The target was an ArnR1-like winged helix-turn-helix domain-containing protein from Candidatus Woesearchaeota archaeon.

Target sequence: MPRRERLDILEDMLAAIQRKGEMRPTHLMYKANLAHRQLKHYLDELVQKELVKRTERNGSEYLLITDSGNRFLEKLKEMRAFEETFGI

Starting nanobody (VHH), numbered sequentially along the chain: QVQLVESGGGLVQAGGSLKVSCAASGRTSRRRAKAWFRQAPGKEREFVSGINIRGNTHYADSVKGRFTISRDNTKNTVSLQMDSLKPEDTAVYYCAAAALRFSLDPEEEDYEYWGQGTQVTVSS

Predicted structure:
């Protein structure tokens, strides 16, 4: 289902940033196995929804997960556990 | 929670072929990218090949063209077909499961679960 795949991608992106602490967009593209246009699409959504923030250091862009992003990721994991329990 | 069990290792002559397999079990095991790493005596463990839940693959340069990773979602297994084997391929081969679904990253830190390994020995 496209909706499930979208959430899987968002979950992987958030988890990748969370695990590393901070991340270059190019590394995120590799870790989520996204084409450049897909990366821009999903990352812009995450930033617009304030789940990820962009920062700059020495002319380079870095991504950080926000408190809201951590809570969102936690809720995705809870939803997935619920789905497994009830087969939905 | 995730358990990984490798099999299929053994002794083979240079130029020969061998297939190693990894049976995965436990919650979330099917939703994780998988990889093979190897460790030769006295060396650091190194990435060999990875496969994500979509079937996209990545290979270390040293094995590209000789090794083929594949995934069977029905049996929840990941296999590595190794052709044109060289003595330098002698190592313990480990199956690993990533935290992420889609990653093909060769970094060990991305992998949360590891099997106990299977020995592959390539003789001259």
């Amino acid at each position: 289902m496209p909706r499930r795949e979208r959430l899987d991608i968002l979950e992987d992106m958030l988890a990748a940033i969370q695990r590393k602490g901070e991340m270059r967009p190019t590394h995120l593209m590799y870790k989520a196995n996204l084409a450049h246009r897909q990366l821009k699409h999903y990352l812009d959504e995450l930033v617009q929804k304030e789940l990820v923030k962009r920062t700059e250091r020495n002319g380079s862009e870095y991504l950080l997960i926000t408190d809201s992003g951590n809570r969102f990721l936690e809720k995705l994991k809870e939803m997935r556990a619920f789905e497994e329990t009830f087969g939905i | 929670q995730v358990q990984l069990v490798e099999s299929g290792g053994g002794l083979v002559q240079a130029g020969g072929s061998l297939k190693v397999s990894c049976a995965a079990s436990g919650r979330t095991s099917r939703r994780r990218a998988k990889a093979w790493f190897r460790q030769a005596p006295g060396k650091e463990r190194e990435f060999v090949s990875g496969i994500n839940i979509r079937g996209n693959t990545h290979y270390a340069d040293s094995v590209k063209g000789r090794f083929t990773i594949s995934r069977d979602n029905t049996k929840n297994t990941v296999s590595l077909q190794m052709d044109s084997l060289k003595p330098e391929d002698t190592a313990v081969y480990y199956c690993a499961a990533a935290a992420l679904r889609f990653s093909l990253d060769p970094e060990e830190e991305d992998y949360e679960y590891w099997g106990q390994g299977t020995q592959v020995t390539v003789s001259s």

No experiment stands behind the structures or binding outcomes described here; all are computed predictions.

## Mutant 1: E107D

With E107D in place, the target was predicted to be engaged about as well as by the starting nanobody. E107, in the binder's CDR3 loop, only grazed target K31, and the shorter aspartate only grazed target K20. Exchanging acids at such a loose contact apparently mattered little, and the starting sequence remained the working design.

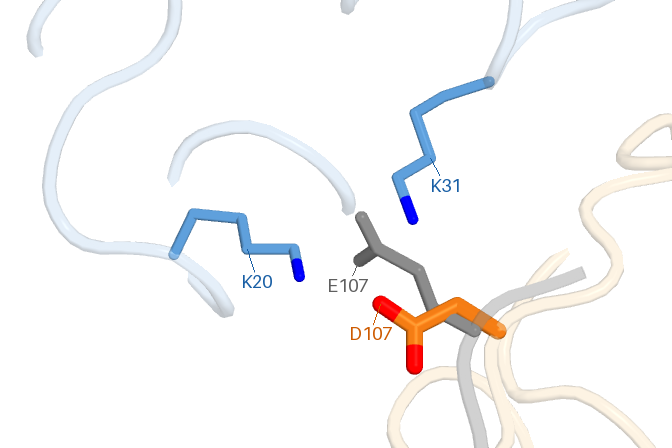
E107D near target K20 and K31, with the old side chain in gray, the new one in orange and target residues in blue. Dashes in these pictures mark polar contacts in a single prediction; a bond that most other predictions lack is treated as absent in the text.

## Mutant 2: L100Y

L100Y probably impaired binding, and by a large predicted margin. The CDR3 leucine had rested against target D12, A15, A16 and K31. Tyrosine kept the alanines and reached R19 but left D12 and K31. Among other losses, binder S103 gave up its backbone hydrogen bond with target K31. The larger ring may have fitted poorly in this setting, and leucine was retained.

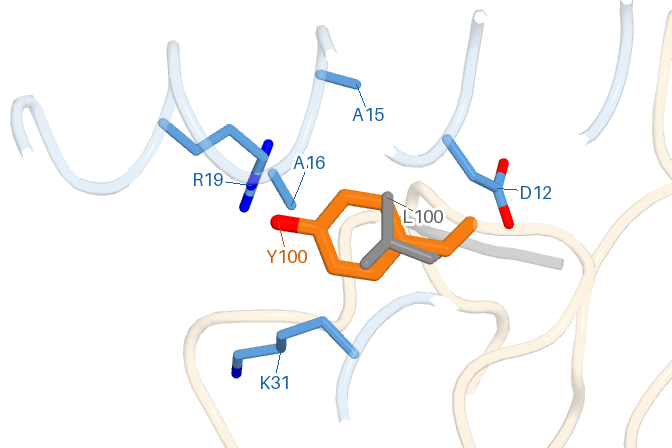
L100Y with target D12, A15, A16, R19 and K31.

## Mutant 3: A99Y

Consider A99Y, which improved predicted binding. Alanine at this CDR3 position touched only target R19, whereas tyrosine also covered A15 and A16. Alanines on a helix offer a low, nonpolar surface for a ring to lie on, which plausibly explains the gain.

Elsewhere, the backbone of binder T28 bonded to target E84, and binder E107 paired with target K20. Binder R27 lost its salt bridge to target E84, F102 its packing on target A32, and S103 its bond to target K31. The same losses had accompanied L100Y, so they were unlikely to be the whole reason for that setback. A99Y entered the working design.

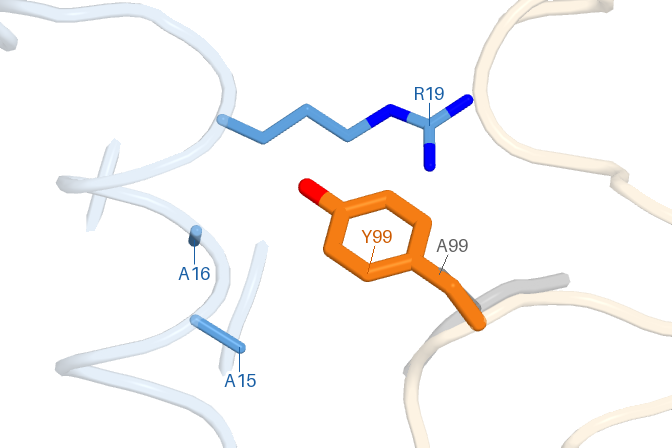
A99Y with target A15, A16 and R19.

## Mutant 4: E107W

With E107W installed, the nanobody was expected to prove a far inferior binder. In the working design, E107 now formed salt bridges with target K20 and K31, while tryptophan merely brushed K31. Placing a bulky neutral ring beside these lysines probably sacrificed useful charge pairing, and the glutamate stayed.

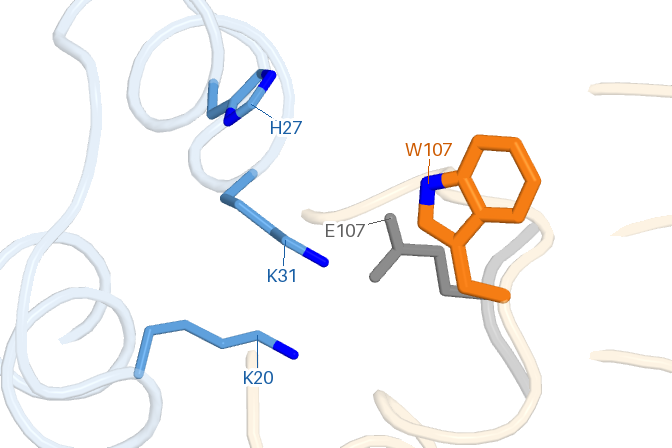
E107W with target K20, H27 and K31.

## Mutant 5: N52T

With N52T in place, predicted engagement of the target was worse than for the working design. Both side chains at this CDR2 position made only marginal contact with target N33, but nearby binder N56 lost its hydrogen bond to that residue. The branched threonine may have disturbed the loop's shape, an indirect effect. The mutation was dropped.

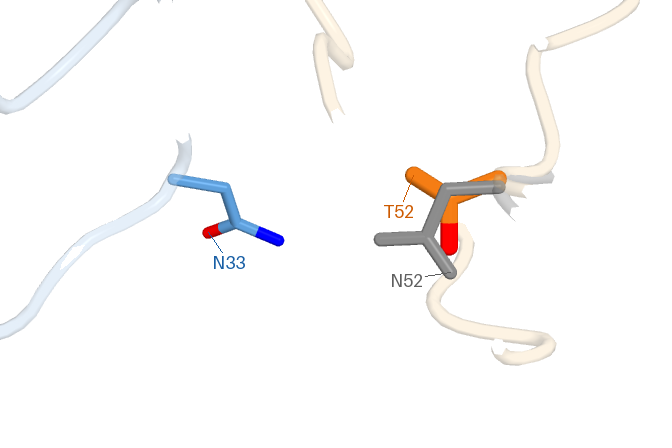
N52T beside target N33.

## Mutant 6: R101M

R101M probably improved binding, according to the prediction. The CDR3 arginine had looked well placed, with salt bridges to target D8, E11 and D12, but it also lay close to the positive charge of target R80. Methionine packed against the same acids and preserved the backbone hydrogen bond to D12.

Salt bridges must repay the cost of stripping water from their charges, and a neighboring like charge reduces the return. A flexible, neutral side chain may have filled the site more cheaply. R101M joined A99Y in the working design, although binder E107 lost its pairing with target K20.

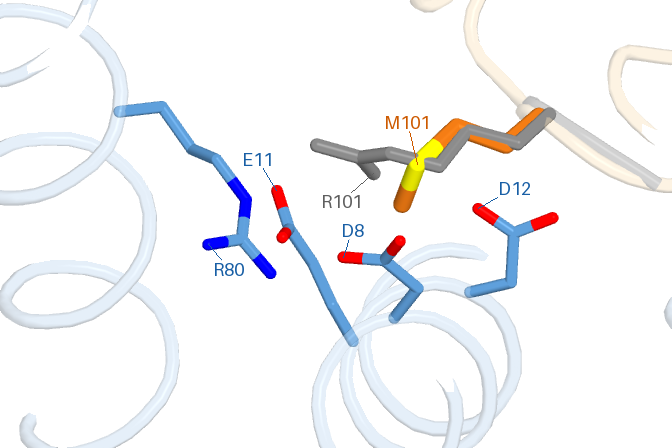
R101M with target D8, E11, D12 and R80.

## Mutant 7: T28F

Consider T28F, which tended to leave predicted binding alone. This CDR1 residue kept its backbone hydrogen bond to target E84, and the new ring lay against target R80, A81 and E84. Meanwhile binder R31 stopped packing against target R80, so gain and loss may have cancelled. The working design kept threonine.

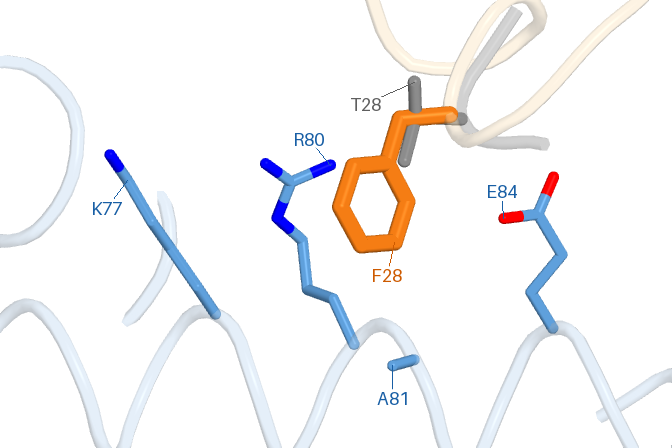
T28F with target K77, R80, A81 and E84.

## Mutant 8: R54N

With R54N installed, the nanobody was expected to be a roughly equivalent binder. The CDR2 arginine had formed a salt bridge with target E5, which asparagine scarcely reached. That pair seemed to contribute little, as is common when water can readily replace a partner. The mutation was not adopted.

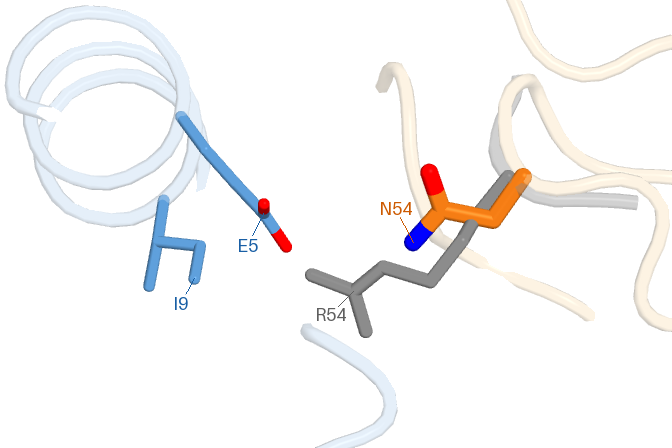
R54N with target E5 and I9.

## Mutant 9: L100I

With L100I in place, the target was predicted to be held less well than by the working design. Leucine contacted target D12, A16 and K31, but isoleucine kept only D12. These isomers are similarly hydrophobic and differ in where they branch, so shape and reach were the likely issue. Leucine stayed.

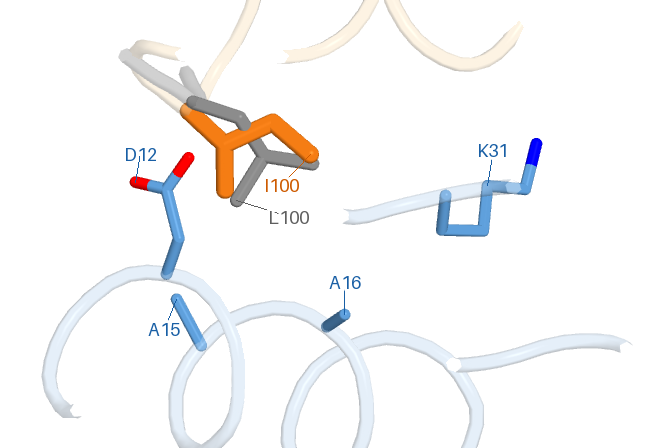
L100I with target D12, A15, A16 and K31.

## Mutant 10: L100Y in a new background

L100Y, now alongside Y99 and M101, probably made no real difference to predicted binding. Tyrosine left target K31 but retained D12 and A16, added packing on A15 and R19, and hydrogen-bonded to R19. In exchange, binder Y99 came off target A15 and A16, and binder E112 lost its salt bridge to target R19.

The adjacent tyrosines seemed to compete for one surface, and the mutation was not kept. Its much heavier cost in the starting sequence showed how strongly an outcome can depend on the surrounding residues.

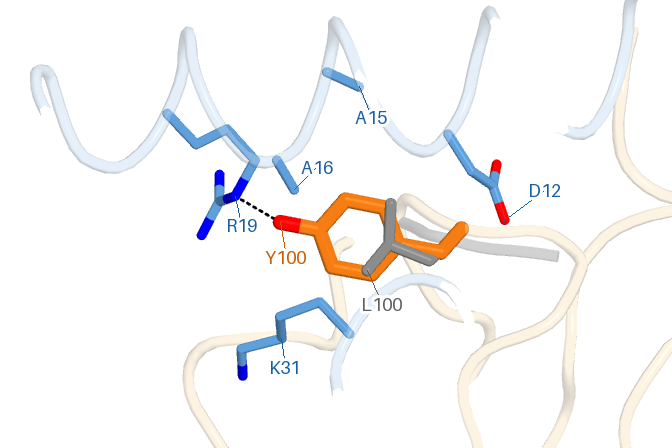
L100Y with target D12, A15, A16, R19 and K31.

## Mutant 11: R31Y

Consider R31Y, which greatly worsened predicted binding. Binder R31, in CDR1, had formed a salt bridge with target D8 and lain against target R80 despite their like charges. Tyrosine did neither and only skimmed target K77. The whole binder shifted, with Y99 leaving target A16 and R19 and R54 leaving target E5. Binder R30 took over the pairing with D8, apparently without making up the loss. The mutation was discarded.

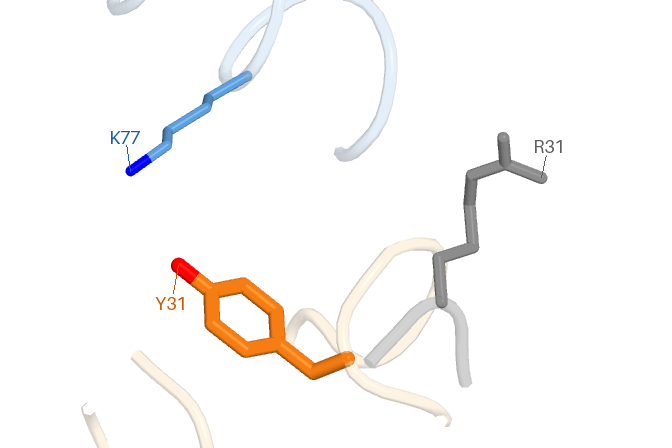
R31Y near target K77, with the old binder laid onto the new pose.

## Mutant 12: R31K

With R31K installed, the nanobody was predicted to be a superior binder. Lysine preserved the salt bridge to target D8 and the packing against target R80, but its charge no longer sat close to that of R80. Binder T28 also settled against target R80 and A81 and gained a backbone hydrogen bond to R80.

Lysine's smaller charged group probably kept the attraction while easing the repulsion, letting CDR1 sit more snugly. R31K was carried forward with A99Y and R101M.

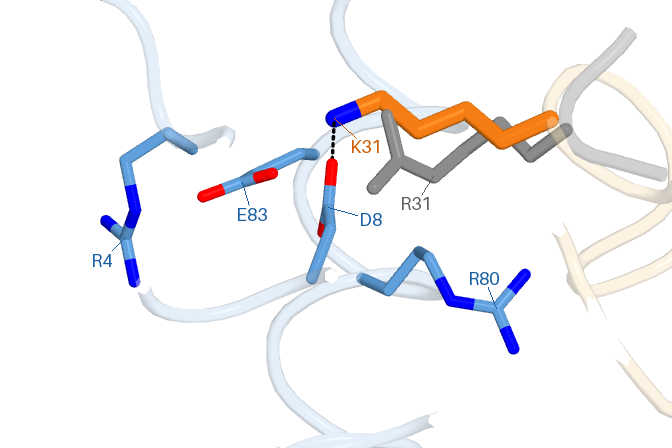
R31K with target R4, D8, R80 and E83.

## Mutant 13: S103T

With S103T in place, modelled engagement was about the same as for the working design. The CDR3 serine had only glancing contact with target D12 and K31, while threonine hydrogen-bonded to the backbone of target K31. That bond may simply have replaced one to water, and serine was retained.

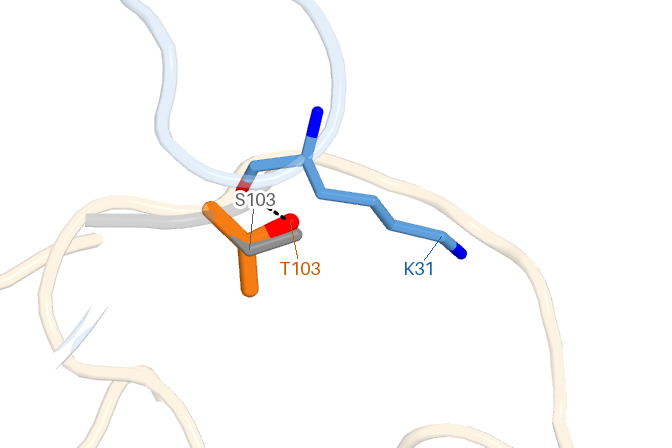
S103T beside target K31.

## Mutant 14: S29D

S29D probably impaired binding, and severely so in the prediction. Binder S29 had made a backbone hydrogen bond to target E84. The mutant could not be placed reliably on the target, so there were no trustworthy new contacts to explain the result. Repulsion between aspartate and E84 is a reasonable guess. The mutation was rejected.

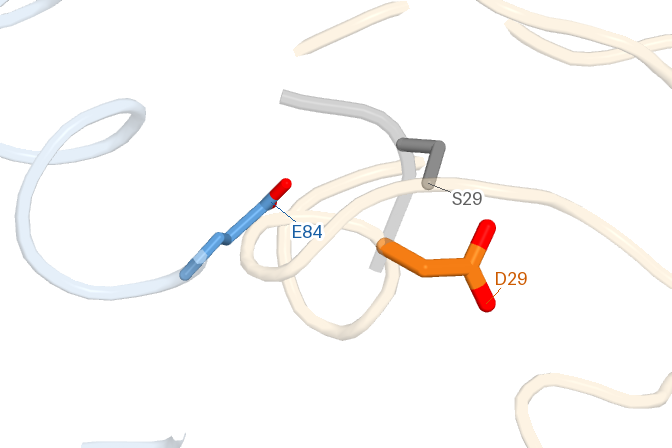
S29D near target E84, with the mutant laid onto the earlier design's pose.

## Mutant 15: M101K

Consider M101K, which tended to worsen computed binding. Methionine by now packed against target R80 as well as D8, E11 and D12. Lysine made a salt bridge to E11 but returned a positive charge to the vicinity of R80. The charge of binder K31 also ended up near target R80, and binder T28 lost its hold on R80 and A81. Crowding of positive charges was the likely cost, and methionine stayed.

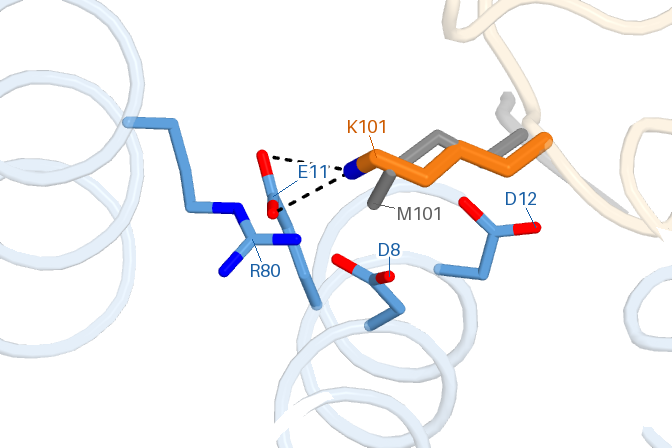
M101K with target D8, E11, D12 and R80.

## Mutant 16: M101R

With M101R installed, the nanobody was expected to be a much poorer binder. Restoring arginine recovered the salt bridges to target D8, E11 and D12, along with the close approach to the charge of R80. Binder T28 again came away from target R80 and A81. Both basic residues had now lost to methionine, suggesting that R80 made this acidic patch less welcoming than it looked. The reversion was not kept.

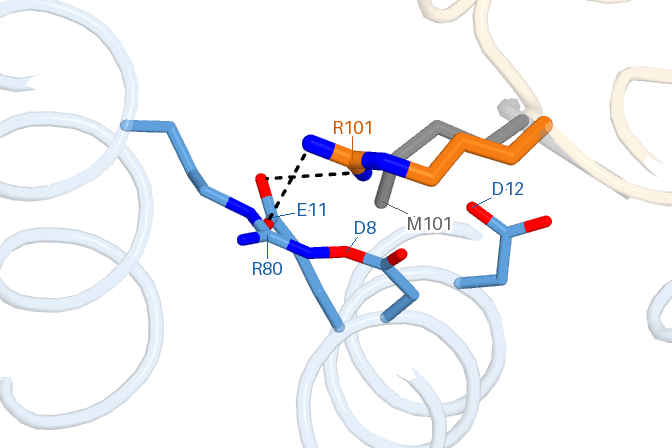
M101R with target D8, E11, D12 and R80.

## Mutant 17: G26R

With G26R in place, the target was engaged less well in the prediction. Glycine had lain at the fringe of target E84, and arginine found no lasting partner. Binder S29 gained a hydrogen bond to E84, but binder T28 lost its contacts with target R80 and A81. Glycine's backbone freedom may have helped CDR1 take its shape, and it was retained.

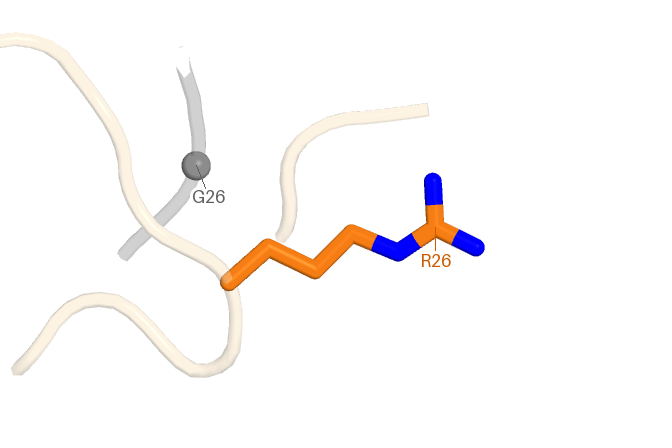
G26R with the old binder laid onto the new pose and no target residue close enough to draw.

## Mutant 18: Y99G

Y99G probably weakened binding, as modelled. Removing the ring gave up the packing against target A15, A16 and R19, and glycine made no consistent contact. Binder L100 picked up A15, which was evidently not enough. Together with the earlier comparison to alanine, this pointed to the value of covering that helical surface, and tyrosine stayed.

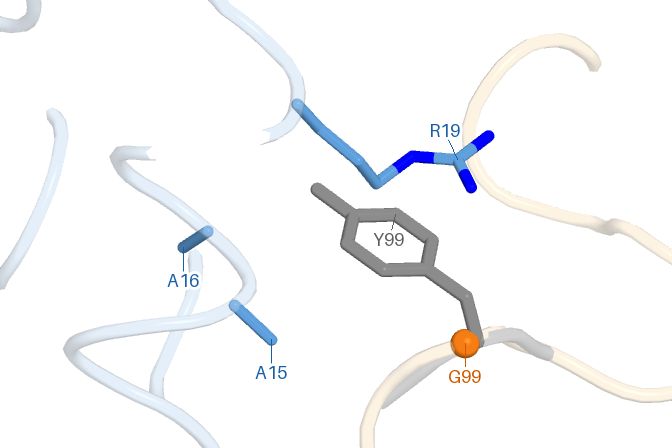
Y99G with target A15, A16 and R19.

## Mutant 19: I53F

Consider I53F, which left predicted binding essentially alone. Both residues at this CDR2 position hardly reached target D8, so the larger ring apparently found little to cover. Binder N56 regained its hydrogen bond to target N33 without evident benefit, and the working design was unchanged.

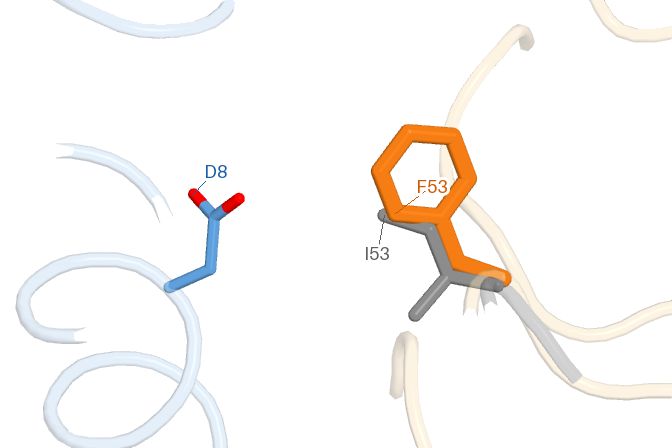
I53F beside target D8.

## The resulting design

The best design overall carried R31K, A99Y and R101M. It was predicted to bind far better than the starting nanobody, and its interface was modelled with confidence.

Final sequence: QVQLVESGGGLVQAGGSLKVSCAASGRTSRKRAKAWFRQAPGKEREFVSGINIRGNTHYADSVKGRFTISRDNTKNTVSLQMDSLKPEDTAVYYCAAAYLMFSLDPEEEDYEYWGQGTQVTVSS

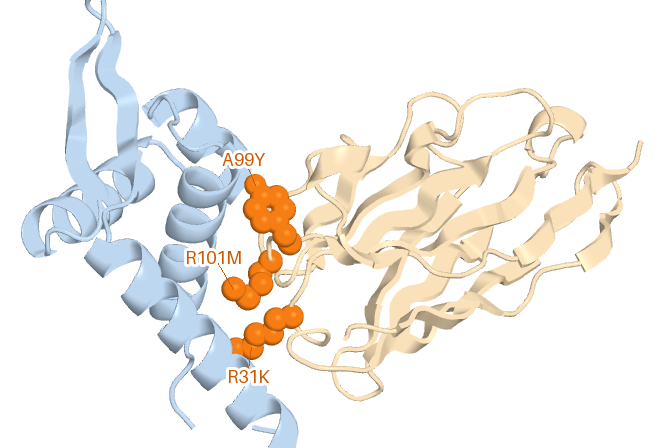
The whole final complex, with the target in pale blue, the binder in pale orange and the side chains changed by R31K, A99Y and R101M as orange spheres.

## What this target wants from a binder

The predictions favored a run of uncharged, well-fitted CDR3 side chains against the target helix bearing D8 through R19. Binder position 99 did best with a tyrosine covering target A15, A16 and R19. Position 100 suited leucine, which reached target D12 and K31, and position 101 suited methionine, lying between the acids and target R80. Binder F102, which was never varied, packed against target E5, D8, I9 and D12, and the backbones of both 101 and 102 bonded to D12.

Around this core, the favored design matched the target's charges. Binder D105 and D110 paired with target K31, and binder E109 with target K20, although none was tested by mutation. At binder position 107, an acid was preferred to tryptophan. In CDR1, the predictions favored lysine at position 31 to pair with target D8, and a loop shape that let the backbone of residues 28 to 30 bond to target E84 while T28 rested on target R80 and A81.

The predictions argued against positive charge close to target R80, even when it brought extra salt bridges. They also disfavored tyrosine at binder position 31, aspartate at 29, arginine at 26, threonine at 52, isoleucine at 100 and very small residues at 99. Tyrosine at 100 was at best neutral, and adding a ring at 28 or 53 or a hydrogen bond at 103 brought no predicted gain.